# Minibinder variants against a bacterial Rieske (2Fe-2S) domain-containing protein

Target sequence: MSYLGPVSQIPVGEGRTFAVDDAQIAVFRLRDGSLRAVDAVCPHKGGPLADGLADDQVVVCPLHGATFDLCTGTQAGGGDPVRSYDVAEVDGQIRITL

Starting binder sequence: QTILEFYNEIRKLMEYPNKEGKYEYYRGPPEAESKEDQVEILTNFAKTFLLRYEIIKKIDPEVAKIRLSVHNLIQKELKKLLQ

Modelled complex:
Amino acid sequence: MSYLGPVSQIPVGEGRTFAVDDAQIAVFRLRDGSLRAVDAVCPHKGGPLADGLADDQVVVCPLHGATFDLCTGTQAGGGDPVRSYDVAEVDGQIRITL
Amino acid sequence: QTILEFYNEIRKLMEYPNKEGKYEYYRGPPEAESKEDQVEILTNFAKTFLLRYEIIKKIDPEVAKIRLSVHNLIQKELKKLLQ
């Protein structure tokens, strides 16, 4: 598991890309206070998912609108998924398990 | 300046450096080759950041100012590409 710094570095309702080992991971801070983590690179053409439009359930890739479930990583409409990761807040810090 | 380089520079407006004092570089796939694809990418980015601004301004006005500034920088880059 890795600690990525304070949760407060991510504005509520938004995501931030982190390099964790060999992976690039987008961590989202949801409005209900929970965290979600998925691969940062959209499988289509590499859109940065952390900069997409997110609500508490999905993120829409900013390049071509591919939409991913933040909990499961599945793509709406049946395209390639992204990996989802276990993420938690521990003492105000982001903890992720690869 | 490539689109990937431009994107990584504008991320610095929204992010803190890591524990070594450096900004993590986003390593996306190969750059878009055609001007048409580059225009499409920047257009979609600009729309996304404007929508993010409209949403976040009701939650955190200081973060919203940054998102609007990023939107404006993307529009400026788009104008350069279309010249």
């Amino acid at each position: 598991m890795s600690y990525l710094g304070p949760v407060s570095q991510i504005p509520v309702g938004e995501g931030r890309t982190f390099a964790v080992d060999d992976a690039q991971i987008a961590v989202f801070r949801l409005r209900d206070g929970s965290l979600r983590a998925v691969d940062a690179v959209c499988p289509h053409k590499g859109g940065p998912l952390a900069d997409g439009l997110a609500d508490d359930q999905v993120v829409v890739c900013p390049l071509h609108g591919a939409t991913f479930d933040l909990c499961t990583g599945t793509q709406a409409g049946g395209g390639d998924p992204v990996r989802s990761y276990d993420v938690a807040e521990v003492d105000g810090q982001i903890r992720i398990t690869l | 300046q490539t689109i990937l380089e431009f994107y990584n520079e504008i991320r610095k407006l929204m992010e803190y450096p890591n524990k070594e004092g450096k900004y993590e570089y986003y390593r996306g796939p190969p750059e878009a080759e055609s001007k048409e694809d580059q225009v499409e990418i920047l257009t979609n980015f600009a729309k996304t950041f404007l929508l993010r601004y409209e949403i976040i301004k009701k939650i955190d006005p200081e973060v919203a100012k940054i998102r609007l500034s990023v939107h404006n920088l993307i529009q400026k880059e788009l104008k350069k590409l279309l010249q």

All structures and binding effects described here were computed, and confirming them would take experiments.

## Helix contacts and the long binder loop

In comparison to the starting sequence, the binder carrying Arg52 to Asn showed a large loss of predicted affinity. On helix 2, Arg52 had formed salt bridges with target Glu14 and Asp51 and a hydrogen bond to the Asp51 backbone. The variant could not be placed reliably, perhaps because short, neutral Asn cannot pair with those acids.

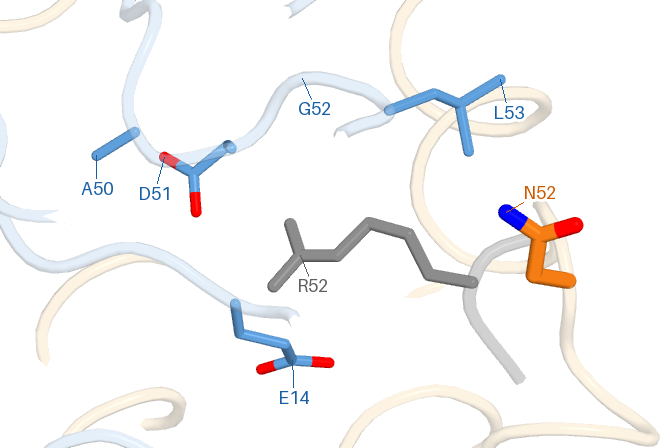
Arg52 to Asn on the parent's pose, with the old side chain gray, the new one orange and target residues, including Glu14 and Asp51, blue. Throughout, dashed lines are the polar contacts of just the one model drawn; the description keeps to bonds found in a majority of the models.

Consider Arg27 to Met, which tended to worsen predicted binding. This loop residue kept its backbone hydrogen bond to target Gln24 but stopped packing against it, and binder Tyr26 lost contact with target Ala40. The loop probably sat less snugly.

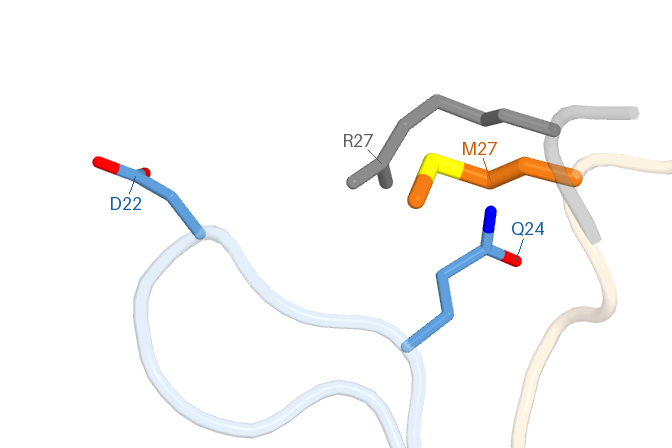
Arg27 to Met beside target Asp22 and Gln24.

I'd call Tyr16 to Gln with Arg67 to Phe a heavy loser for predicted binding. Tyr16 had rested against target Gln9, while Arg67 on helix 3 had paired with target Glu14. No dependable pose emerged. Losing the salt bridge was a plausible cause, though neither mutation was tested alone.

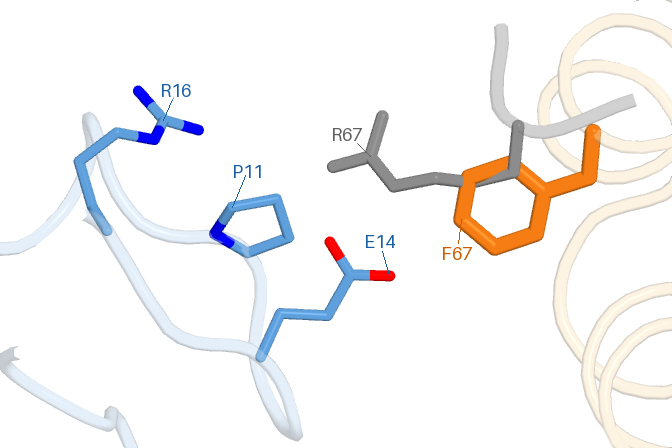
Arg67 to Phe on the parent's pose, near target Pro11, Glu14 and Arg16.

Once Ile59 to Asn was introduced, the design became a weaker binder in the prediction. Ile59 had packed against target Arg31, whereas polar Asn found no lasting partner. A new contact between binder Tyr16 and target Pro11 apparently did not compensate.

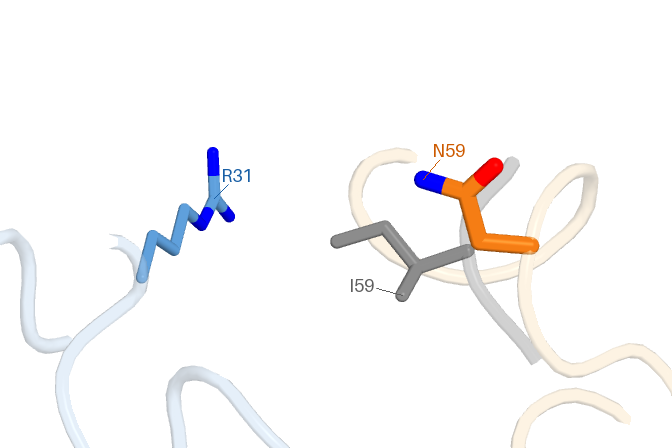
Ile59 to Asn beside target Arg31.

As for Pro29 to His with Ile55 to Tyr, the binder ended up with far worse predicted binding. Pro29 had lain against target Gly46, and Ile55 had grazed target Arg31 and Leu53. Either larger ring may have crowded the interface, but the pose was too uncertain to tell.

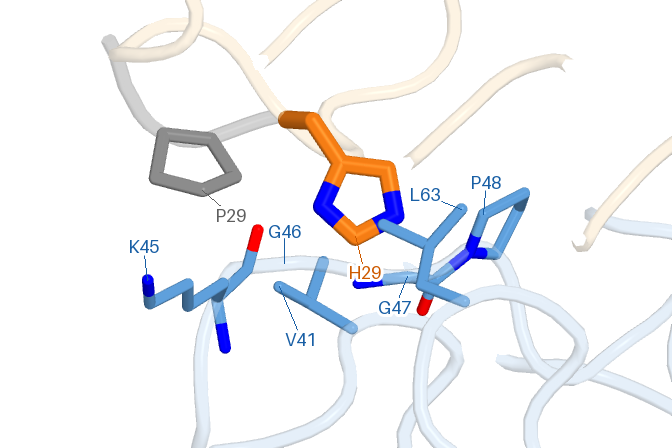
Pro29 to His on the parent's pose, near target Lys45, Gly46 and Pro48.

Compared with the parent sequence, still the starting one, the binder carrying Tyr25 to Pro showed a gain in predicted affinity. Both residues only brushed target Gln24, so contacts did not explain the gain. Proline may have stiffened the loop next to binder Tyr26. The mutation was carried forward.

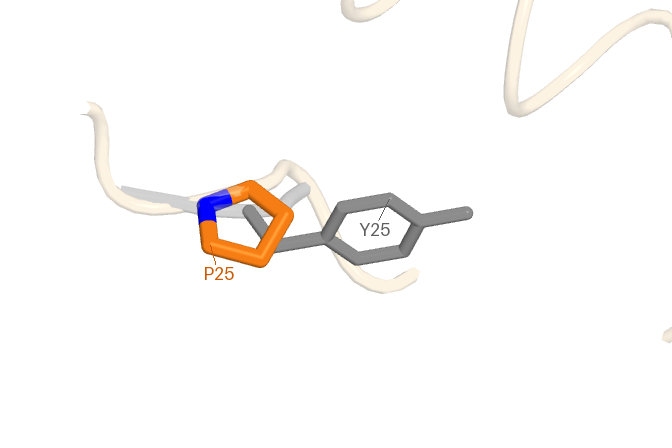
Tyr25 to Pro, with no target residue near enough to draw.

## Around target Asp51 and Leu63

Consider Asn44 to Trp with Phe49 to Asn, which sharply worsened modelled binding. Asn44 had packed against target Leu63 and hydrogen-bonded to its backbone, and Phe49 had covered target Asp51. With both helix 2 residues replaced, the binder found no convincing placement, and their separate effects stayed unknown.

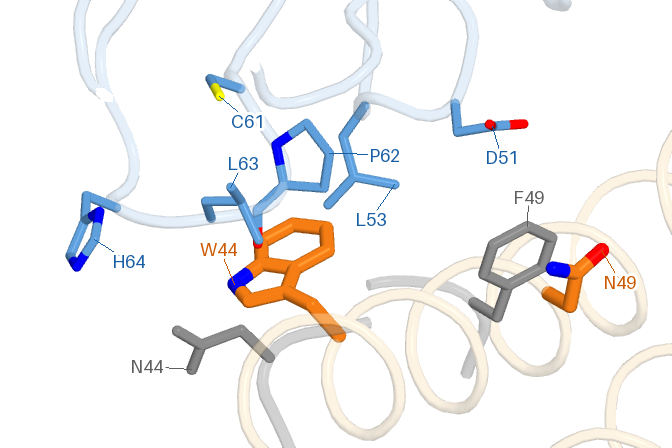
Asn44 to Trp and Phe49 to Asn near target Asp51, Pro62 and Leu63.

I'd call Tyr7 to Ile with Arg67 to Ala a loser by a wide margin for computed binding. Tyr7 on helix 1 had packed against target Pro48 and Asp51, hydrogen-bonding to the latter. Ile could not supply that bond, nor Ala the salt bridge to target Glu14, which may explain why no reliable complex was predicted.

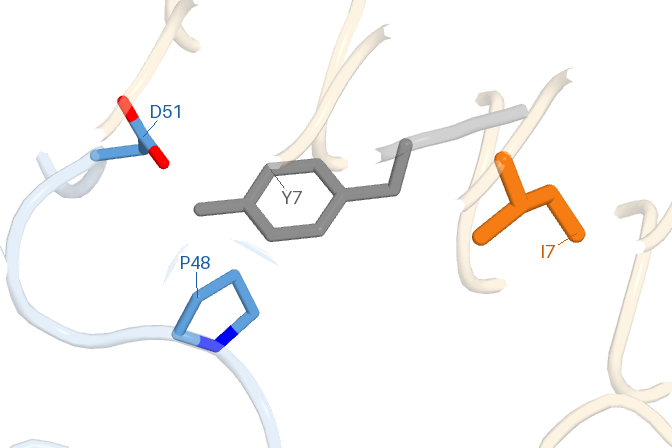
Tyr7 to Ile on the parent's pose, beside target Pro48 and Asp51.

Once Ile41 to His and Ile56 to His were introduced, the design became a much weaker predicted binder. His41 kept target Leu63 and added Pro62, while His56 traded target Glu14 for Pro11 and Val12. The pose shifted, giving binder Arg11 a salt bridge to target Asp51 but costing contacts with target Arg16 and Ala40. Polar rings may have suited these hydrophobic positions poorly despite the new contacts.

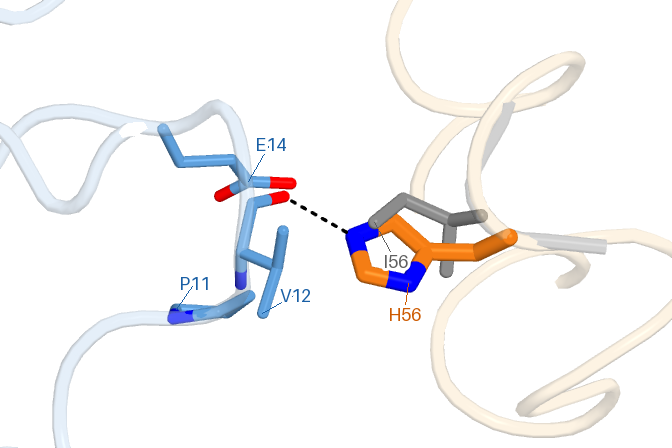
Ile56 to His near target Pro11, Val12 and Glu14, with the parent laid onto the variant's pose.

## The target's strands and nearby loops

As for Glu24 to Lys, the binder was predicted to bind far worse. Both side chains packed against target Ala19, leaving the result unexplained by contacts. The charge reversal may have disturbed the binder loop or its longer-range electrostatics.

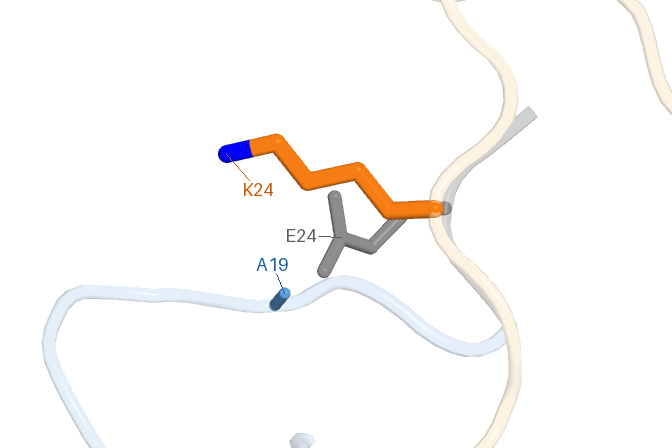
Glu24 to Lys beside target Ala19.

Relative to the parent sequence, the binder carrying Tyr26 to His and Phe49 to Arg showed a loss of computed affinity. His26 retained target Val41, Pro48 and the hydrogen bond to Gly46, but lost Ala40 and the bond to Gly47. Binder Arg49 and Arg11 both engaged target Asp51 while binder Arg52 let go of it, suggesting competition for one acid.

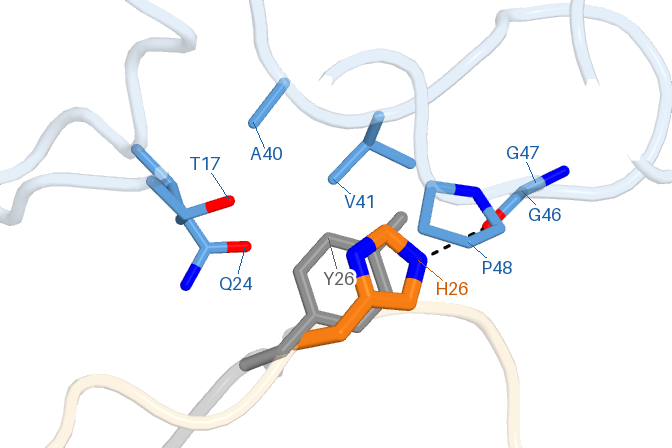
Tyr26 to His among target Ala40, Val41, Gly46, Gly47 and Pro48.

Consider Arg11 to Glu, which greatly worsened predicted binding. Arg11 had only skimmed target Thr17, yet the variant had no trustworthy pose. Since Arg11 had reached target Asp51 in other variants, an acid here was plausibly repelled.

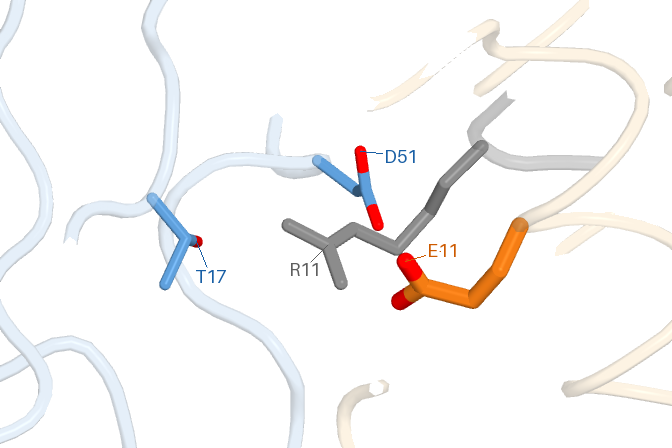
Arg11 to Glu near target Thr17 and Asp51.

I'd call Phe45 to His with Arg52 to Asn a severe loser for modelled binding. Phe45 had nestled among target Pro48, Pro62 and Leu63, a nonpolar patch likely to suit His less well. The pose became uncertain, but Arg52 to Asn had done that alone, so the cost of His45 could not be judged.

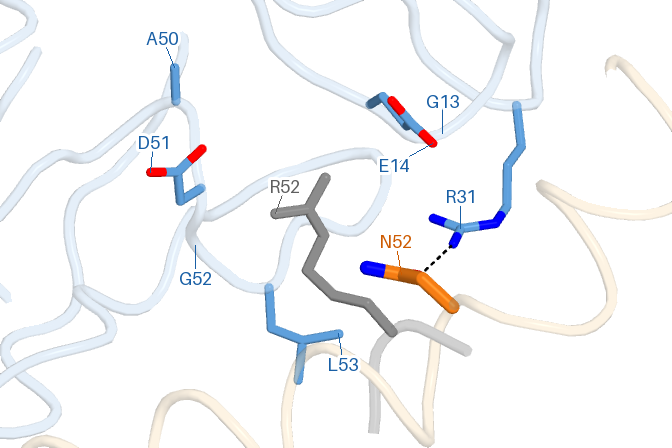
Arg52 to Asn near target Glu14, Asp51, Gly52 and Leu53.

Once Glu15 to Asp and Leu51 to Trp were introduced, the binder was expected to bind more weakly. Asp15 preserved the salt bridge to target Arg16, and Trp51 still lay against target Leu53. Binder Ile56 lost its contact with target Glu14, the only clue the contacts offered.

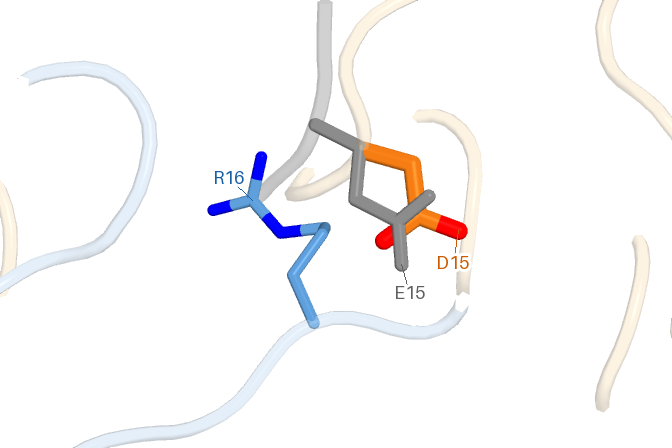
Glu15 to Asp beside target Arg16.

## Target Glu14 and the binder loop

As for Tyr16 to Pro with Arg52 to Lys, the binder ended up with better predicted binding. Position 16 remained in marginal contact with target Arg16. Lys52 kept the salt bridge to target Glu14, gave up the one to Asp51, and moved its hydrogen bond from the backbone of target Asp51 to that of Gly52. A long cation therefore seemed sufficient here, although either mutation could have produced the gain. Both entered the parent sequence.

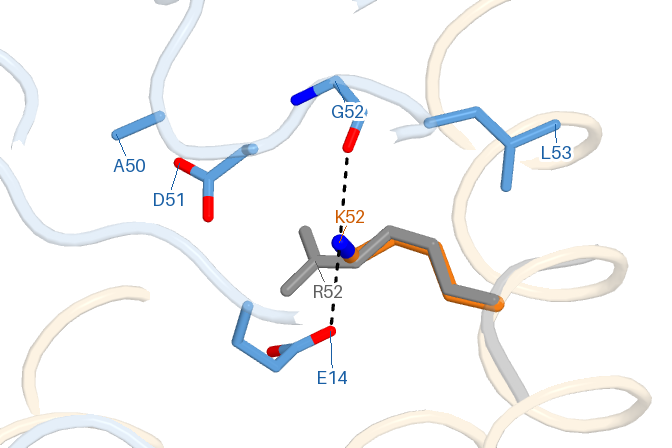
Arg52 to Lys near target Glu14, Asp51 and Gly52.

In comparison to that parent sequence, the binder carrying Pro30 to Ile and Ile56 to Phe showed a gain in modelled affinity. Pro30 had lacked a steady partner, whereas Ile30 lightly touched target Lys45, Gly46, Pro48 and Leu63. Phe56 kept target Glu14 and also covered Gly13, whose exposed backbone could suit a flat ring. Binder Glu31 gained packing and a backbone-to-backbone hydrogen bond with target Lys45, and binder Ile41 reached target His64. Both mutations were kept, their individual shares unresolved.

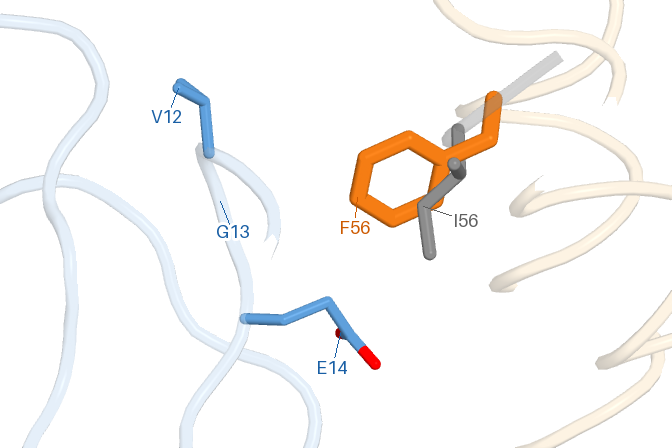
Ile56 to Phe beside target Val12, Gly13 and Glu14.

Consider Met14 to His with Phe56 to Thr, which tended to worsen computed binding. Met14 had scarcely met target Asp51, and His14 gained a backbone hydrogen bond to target Arg16. However, small Thr56 lost the ring's packing over target Gly13 and Glu14, and binder Glu15 came near the like-charged target Asp51. Either change may have outweighed the new bond.

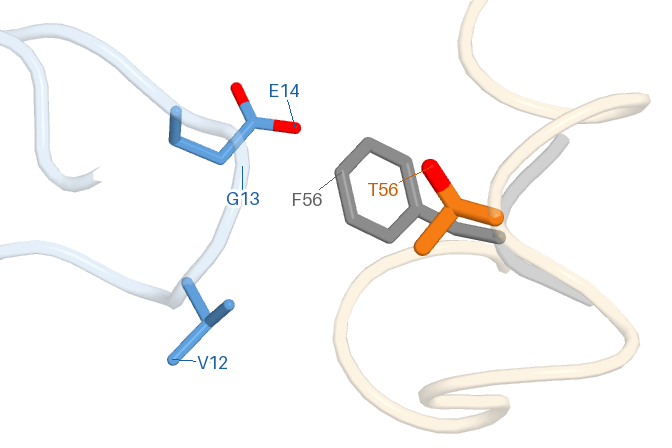
Phe56 to Thr beside target Val12, Gly13 and Glu14.

I'd call Arg27 to Val with Phe49 to Arg a major loser for predicted binding. Val27 maintained both contacts with target Gln24, and Arg49 added a salt bridge and a hydrogen bond to target Asp51. Meanwhile, binder Phe45 exchanged target Pro48 for Asp51, and binder Glu15 approached the same acid. Disturbed nonpolar packing and charge repulsion may have cost more than the salt bridge returned.

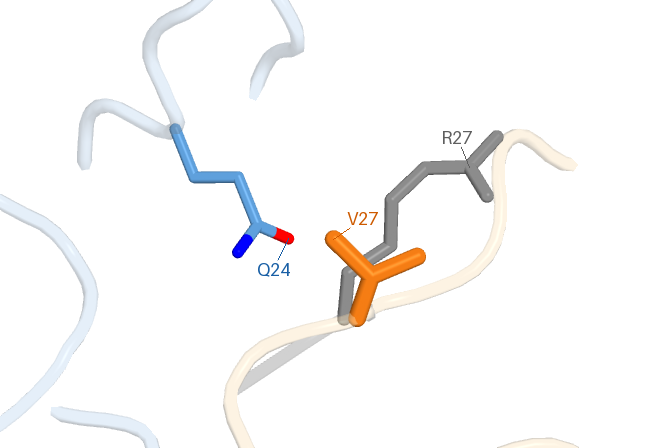
Arg27 to Val beside target Gln24.

## The whole interface

The best design combined Tyr16 to Pro, Tyr25 to Pro, Pro30 to Ile, Arg52 to Lys and Ile56 to Phe. It was predicted to bind far better than the starting sequence, with a confidently modelled interface.

Final binder sequence: QTILEFYNEIRKLMEPPNKEGKYEPYRGPIEAESKEDQVEILTNFAKTFLLKYEIFKKIDPEVAKIRLSVHNLIQKELKKLLQ

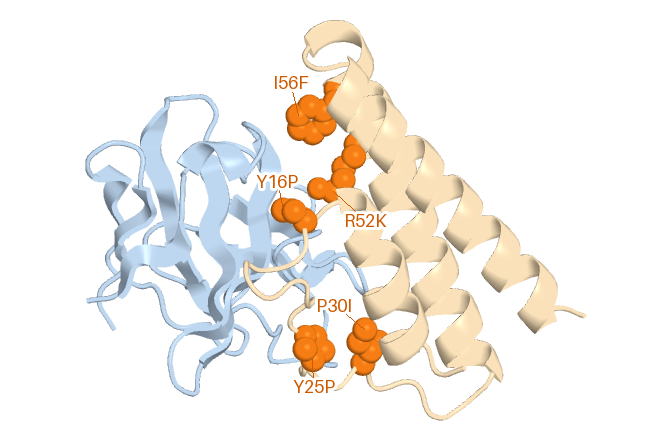
The final complex, with the target pale blue, the binder pale orange and side chains that differ from the start as orange spheres.

The predictions favored long, positive side chains at binder positions 52 and 67, facing target Glu14. They also favored retaining the binder's aromatic residues: Tyr7 and Phe49 at target Asp51, Phe45 on target Pro48, Pro62 and Leu63, and Tyr26 bonded to the backbone of target Gly46 and Gly47. The best design added binder Phe56 over target Gly13 and Glu14, and kept binder Ile41 and Asn44 against target Leu63. Much of this evidence came from paired mutations, so individual preferences remained tentative.

Single mutations supported binder Pro25, Arg27 and Ile59, and argued against Asn52 or a charge reversal at Arg11 or Glu24. The predictions also disfavored the variants that put polar residues at binder positions 41, 49 or 56, even when those residues made new hydrogen bonds or salt bridges.